Target, a CRM domain-containing protein from Pseudomonadota (possibly one domain of it): MYTQSGSERHALRSRAHGLKPVVIIGTKGLTPEVVKAIDEALAHHQLIKVKLPPAAEREEDLIEQIADQLKAETVQTVGRIAVLYRPKPEENKR

Starting nanobody (VHH): QVQLQESGGGLVQAGGSLRLSCAASGSDGPFFLMGWYRQAPGKQREFVAISLNGLTHYAGSVKGRFTISRDNAKNTVYLQMNSLEPEDTAVYYCNVYEDRTLYWGQGTQVTVSA

Predicted complex (target, then binder):
């Protein structure tokens, strides 16, 4: 079904343009509360923006690692904004 | 329901080491998120460390001195604390995240004397 994943990512980036960050990773960094907030936002909105910590954090793949553990895809990262996507389970097709 | 039991706290002289353990029960695990917080007298609870499977992250005040690790077969998270300072004195709490719920332990006292 997904021989055109590049086209799907482009559509997700377009949808993300109008979004505001729903979770901010602050100076305290990646806390359990922040992880919970990201997980809940993905469950509710599926496509979200997360604001990354200030430049003190050197791990450029931090958000990608978090997304992988939450079974989400990192659609893009621009500056301090990461766009994450996790589709709903198919159970909602009623 | 997840229940958490911390152990390994105690009294230690500055420069010393302690290893905390936190065993989770009431779920088969493994938990993708396990972590540690601490609360000193008169202060707010403070983040210490988190283990998200292969990812670890530390508060700046403990980086390089503390190491979080886990044993998924035992549903247990550990905190190795080296080069302890009196400022590390606190009750240390473990936590896990499961089914969109954060679970907290009752805490274990760590006291570092000068």
């Amino acid at each position: 079904m997904y021989t055109q994943s590049g086209s799907e990512r482009h559509a997700l980036r377009s949808r993300a343009h109008g979004l505001k960050p729903v979770v901010i990773i602050g100076t305290k960094g990646l806390t359990p509360e922040v992880v919970k907030a990201i997980d809940e936002a993905l469950a509710h909105h599926q496509l979200i923006k997360v604001k990354l910590p200030p430049a003190a954090e050197r791990e450029e793949d931090l958000i990608e690692q978090i997304a992988d553990q939450l079974k989400a895809e990192t659609v893009q990262t621009v500056g301090r904004i990461a766009v994450l996507y996790r589709p709903k389970p198919e159970e909602n097709k009623r | 329901q997840v229940q958490l039991q911390e152990s390994g706290g105690g009294l230690v002289q500055a420069g010393g080491s302690l290893r905390l353990s936190c065993a989770a029960s009431g779920s088969d695990g493994p938990f993708f998120l396990m972590g540690w917080y601490r609360q000193a007298p008169g202060k707010q609870r403070e983040f210490v460390a988190i283990s998200l499977n292969g990812l670890t992250h530390y508060a700046g005040s403990v980086k390089g001195r503390f190491t979080i690790s886990r044993d998924n077969a035992k549903n247990t998270v550990y905190l190795q604390m080296n080069s302890l300072e009196p400022e590390d004195t606190a009750v240390y709490y473990c936590n896990v995240y499961e089914d969109r719920t954060l679970y907290w332990g009752q805490g274990t006292q760590v006291t570092v004397s000068a």

The site was mostly helical. Target Leu30, Pro32, Val35, Leu62, Ile66 and Leu70 offered nonpolar surface, among polar residues such as Glu33, Lys36, Asp39, Asp61, Gln65 and Gln69. The nanobody met it with all three CDRs plus framework Tyr37 and Phe47. Numbering runs sequentially along each chain and follows no antibody scheme. Nobody measured binding here: every structure and outcome was computed.

The first candidate, T101I, left predicted affinity about the same. In CDR3, Thr101 had no consistent target contact, and isoleucine only grazed target Lys36, probably burying too little surface to matter. The starting design remained the incumbent, meaning the best so far.

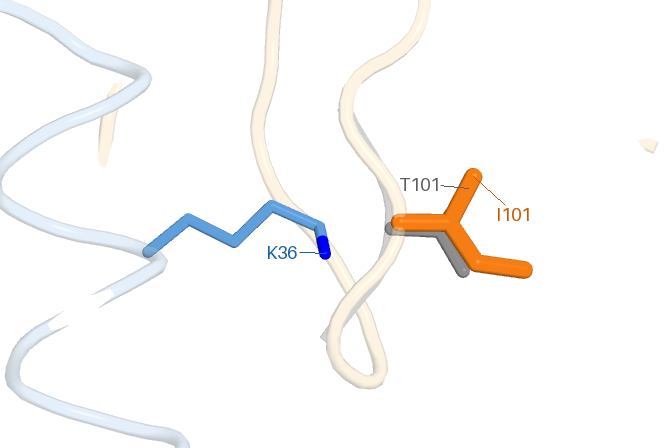
T101I beside target Lys36, with the old side chain gray, the new one orange and target residues blue. The close-ups each come from a single predicted structure, whose polar contacts are dashed; a bond that most other predictions lack is treated as absent in the text.

With F32Y/Y97N, predicted affinity was lower. CDR1 Phe32 had rested on target Gln69 and Leu70, while CDR3 Tyr97 had packed against target Lys36 and Asp39 and hydrogen-bonded to the latter. The candidate could not be placed reliably, and the effects of the added hydroxyl and the lost ring could not be separated.

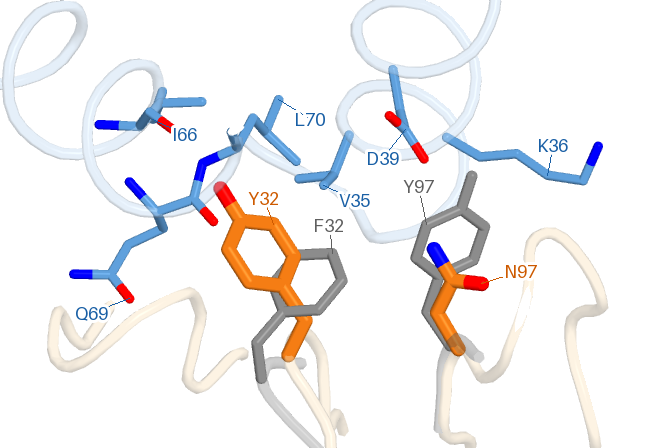
F32Y/Y97N with target Val35, Lys36, Asp39, Ile66, Gln69 and Leu70.

L33G/N53I lowered predicted affinity too. CDR1 Leu33 had covered target Pro32 and Val35, and CDR2 Asn53 had hydrogen-bonded to target Gln69. Glycine has no side chain to pack, and isoleucine's cannot hydrogen-bond, so either could have contributed. The new binding geometry was uncertain.

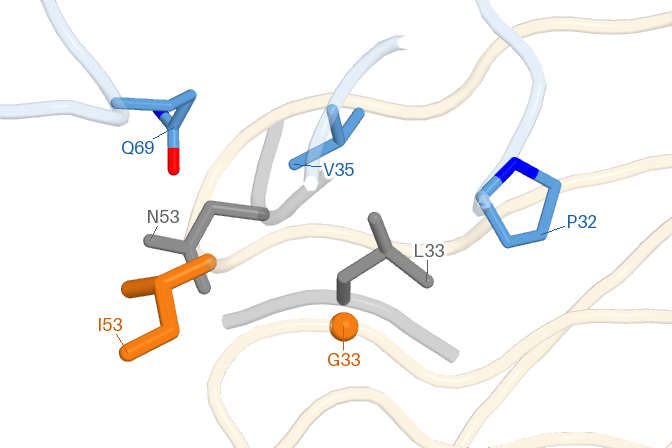
L33G/N53I with target Pro32, Val35 and Gln69.

H57N, in CDR2, gave higher predicted affinity and became the incumbent. Histidine had packed against target Leu30 and hydrogen-bonded to its backbone, whereas asparagine bonded to the backbones of both Lys28 and Leu30. Its compact amide, both donor and acceptor, plausibly fitted this target loop better. Elsewhere, binder Leu52 gained contact with target Leu30, and binder Asn95 lost contact with target Pro32.

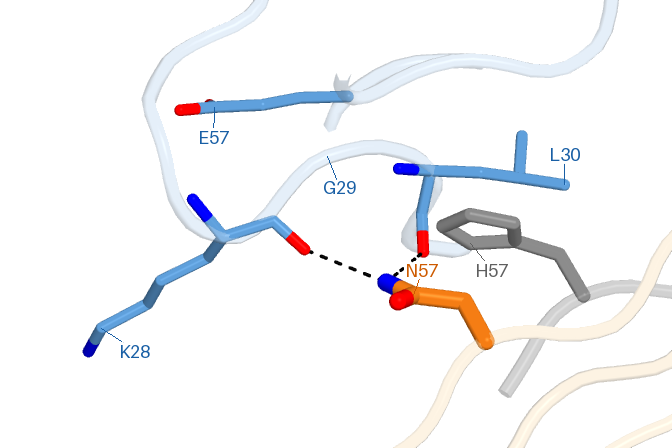
H57N with target Lys28, Gly29, Leu30 and Glu57.

Y97L made predicted affinity far lower. In the incumbent, the tyrosine lay against target Val35, Lys36 and Asp39 and hydrogen-bonded to Asp39. Leucine gave no dependable pose, suggesting that hydrophobicity alone could not replace a ring tipped with a hydroxyl.

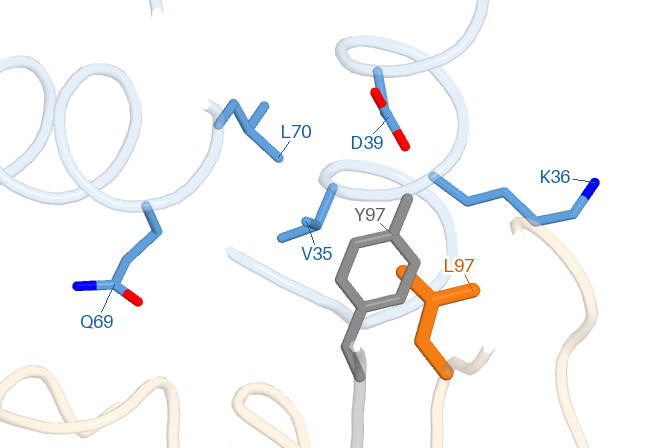
Y97L with target Val35, Lys36, Asp39, Gln69 and Leu70.

Predicted affinity was also far lower for Y97T. Threonine has a hydroxyl, but on a short, branched side chain that probably could neither reach target Asp39 nor cover Val35 and Lys36 as tyrosine had. Its own contacts remained unresolved.

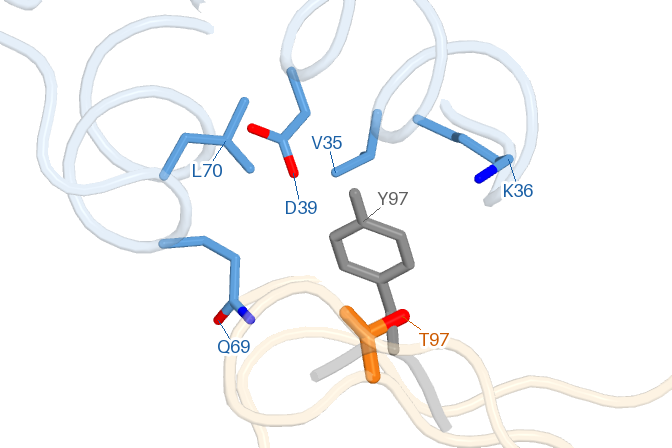
Y97T with target Val35, Lys36, Asp39, Gln69 and Leu70.

The CDR2 pair I50Y/L55Y came out with much lower predicted affinity. Binder Ile50 had sat on target Leu30, Thr31 and Pro32, and binder Leu55 on target Leu30, Glu59, Leu62 and Gln65. Larger rings may have crowded the area around Leu30, but no trustworthy pose showed this, and neither substitution was tried alone.

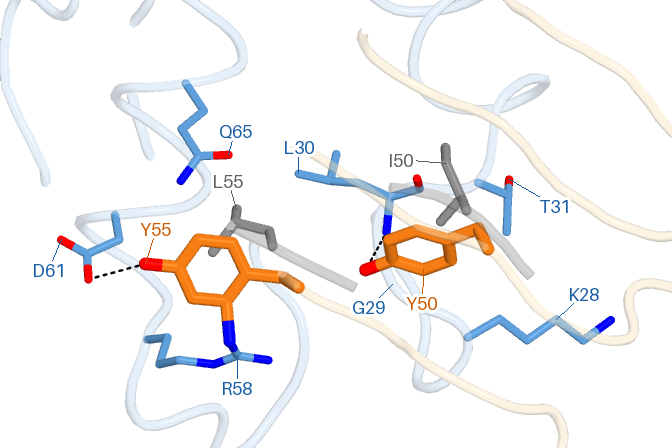
I50Y/L55Y with target Lys28 through Thr31, Arg58, Asp61 and Gln65.

For Y97S, predicted affinity was far lower, and the binder's placement was unclear. Serine offers even less surface than threonine, so it presumably gave up both tyrosine's packing along the target helix and its reach to Asp39.

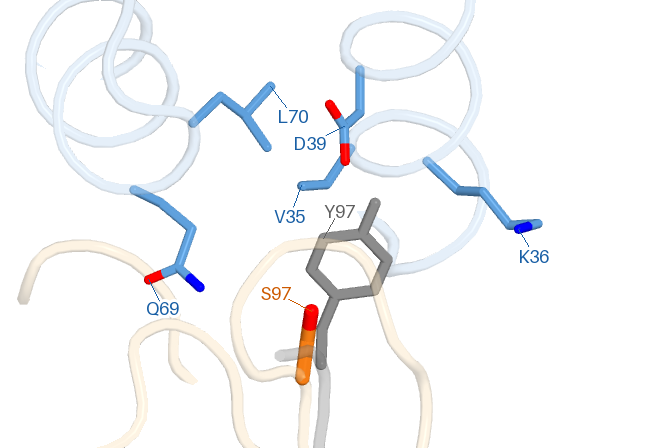
Y97S with target Val35, Lys36, Asp39, Gln69 and Leu70.

L55S lowered predicted affinity. Serine hydrogen-bonded to target Gln65 but lost leucine's packing against Leu30, Glu59, Leu62 and Gln65. Binder Leu52 also came off target Ile66, while binder Phe32 picked up target Val35. A hydrogen bond that must compete with water was apparently a poor exchange for nonpolar contact.

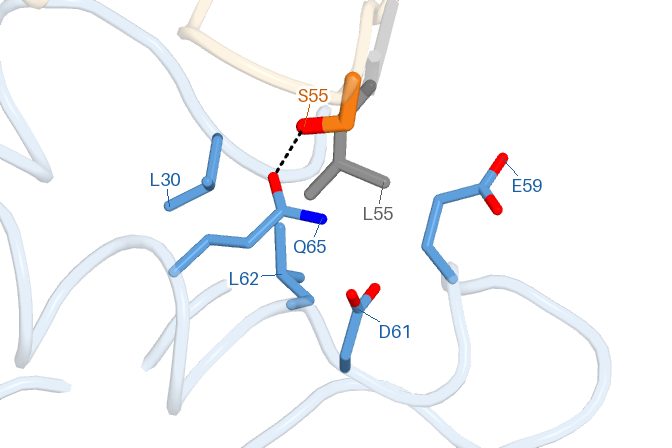
L55S with target Leu30, Glu59, Asp61, Leu62 and Gln65.

L55N likewise had lower predicted affinity than the incumbent. No reliable contacts could be assigned, but asparagine is near leucine in size and much more polar, which suggested that the patch around target Leu30 and Leu62 preferred a nonpolar partner.

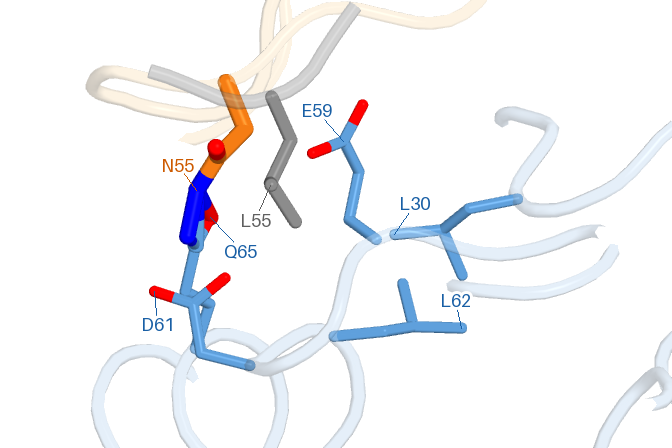
L55N with target Leu30, Glu59, Asp61, Leu62 and Gln65.

N53G/T101I raised predicted affinity, and both substitutions were carried forward. By then binder Asn53 only brushed target Gln65, and glycine similarly brushed Gln69. Neither residue at binder position 101 held a steady contact. Since T101I alone had changed little on the starting design, N53G was the likelier contributor. The contacts did not explain the gain, though glycine may have eased the CDR2 backbone.

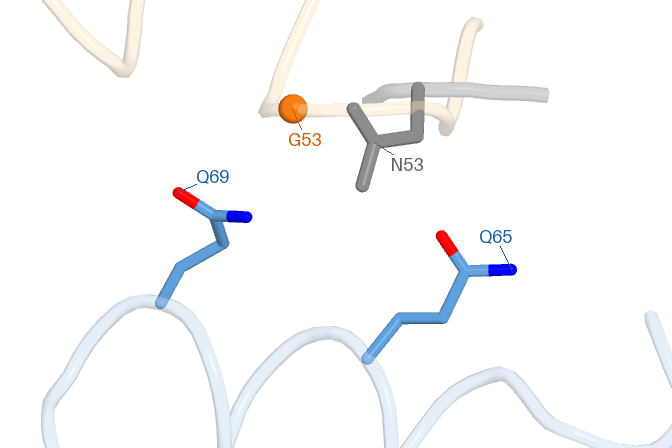
N53G with target Gln65 and Gln69.

Predicted affinity was lower with G53A/L55I. Alanine traded a faint contact with target Gln69 for one with Gln65. Isoleucine kept target Leu62 and Gln65 and touched Glu59 but lost Leu30, and binder Leu52 lost target Ile66. Isoleucine's branching near the backbone or alanine's reduced flexibility could have disturbed this packing.

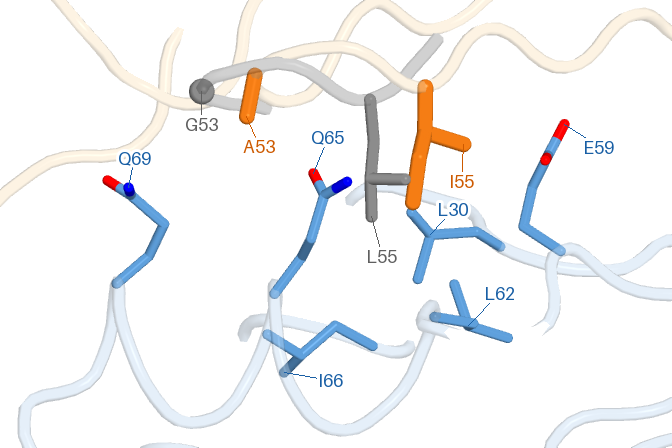
G53A/L55I with target Leu30, Glu59, Leu62, Gln65, Ile66 and Gln69.

Y97N, now on its own, sent predicted affinity far lower. Tyrosine had still been packing against target Lys36 and Asp39 and bonding to Asp39. Asparagine yielded no convincing pose; its amide can donate a hydrogen bond, but probably lacked the reach and broad surface needed here.

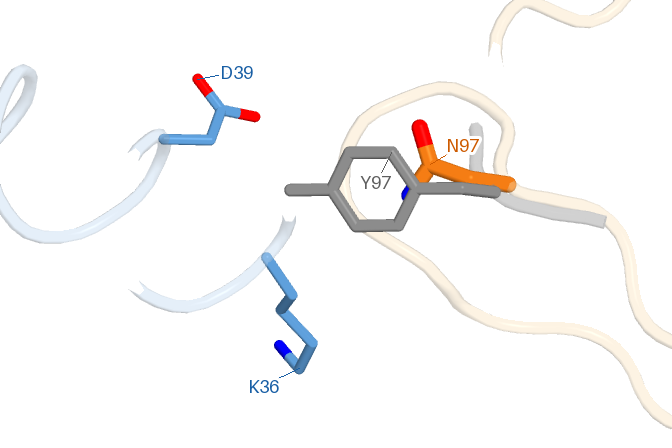
Y97N with target Lys36 and Asp39.

G54R produced higher predicted affinity and became the new incumbent. In CDR2, Gly54 had scarcely touched target Gln65, while arginine formed a salt bridge with target Asp61. The long, positively charged side chain probably helped by extending the interface to an acidic residue without displacing the neighboring leucines.

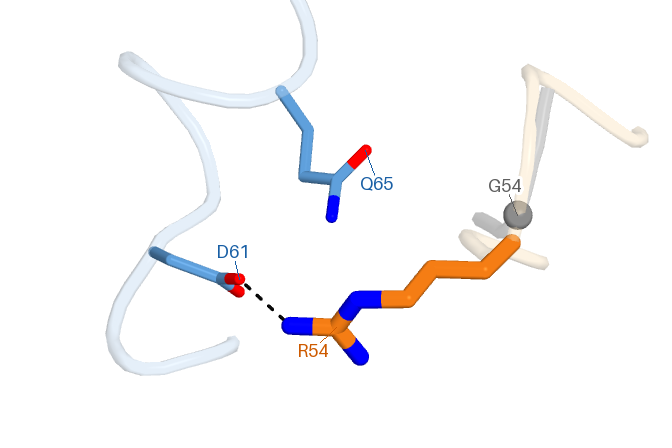
G54R with target Asp61 and Gln65.

D28S/E98H resulted in lower predicted affinity. These binder positions, in CDR1 and CDR3, made no stable target contact before or after, so the contacts offered no explanation. Removing two negative charges might have acted indirectly through loop shape or electrostatics.

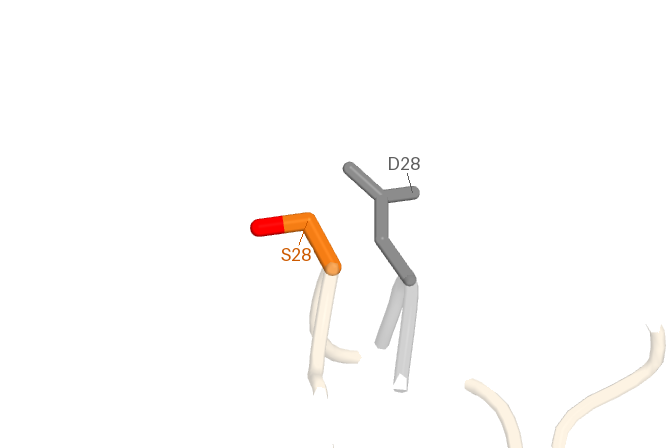
D28S, with no target residue near enough to draw.

G29R left predicted affinity essentially unchanged, and the incumbent stayed. Neither glycine nor arginine at this CDR1 position engaged the target consistently, suggesting that a positive charge without a partner added little.

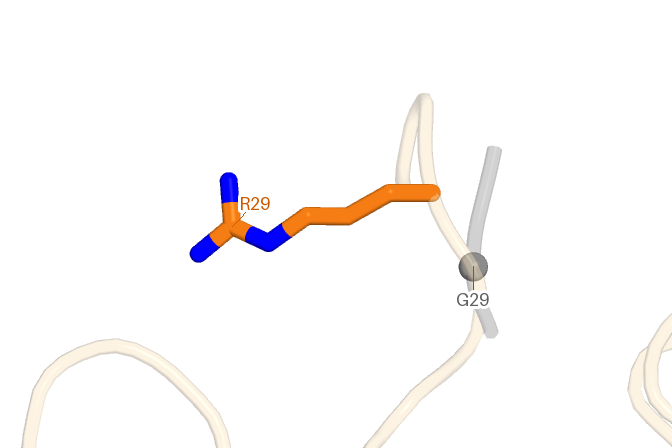
G29R, with no target residue near enough to draw.

The best design overall carried N53G/G54R/H57N/T101I: QVQLQESGGGLVQAGGSLRLSCAASGSDGPFFLMGWYRQAPGKQREFVAISLGRLTNYAGSVKGRFTISRDNAKNTVYLQMNSLEPEDTAVYYCNVYEDRILYWGQGTQVTVSA

Its predicted affinity was far higher than the starting design's, although the modelled interface was only moderately confident.

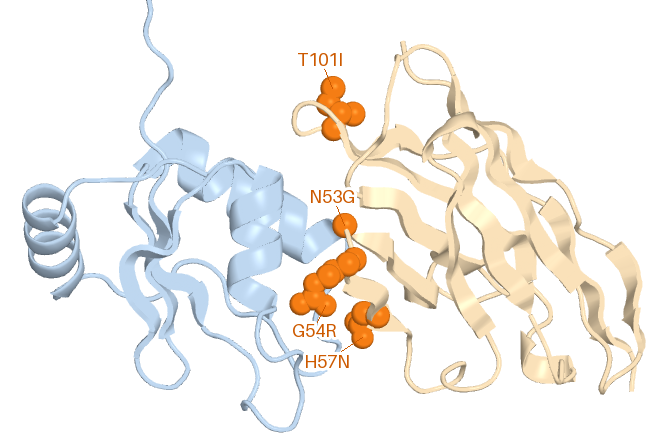
The final complex, with the target pale blue, the binder pale orange and side chains differing from the start as orange spheres.

For this target, the predictions favored nonpolar packing with well-placed polar contacts around it. The clearest preference was for binder Tyr97, lying along target Lys36 and bonding to Asp39. In CDR2 they favored Leu55 against target Leu30 and Leu62, a small amide at 57 for the target loop's backbone, arginine at 54 for target Asp61, and probably glycine at 53.

Binder Leu33, Tyr37, Phe47, Ile50 and Leu102 surrounded target Pro32, binder Phe32 and Leu52 covered the helix around target Gln69, and the backbone of binder Arg100 bonded to target Lys36. None of these was changed alone, so the case for keeping them rested mainly on modelled contacts.

The predictions argued against small or aliphatic replacements for Tyr97 and against small polar ones for Leu55. With less certainty about the individual positions, they also disfavored tyrosines at both 50 and 55, and removing binder Asp28 and Glu98 together.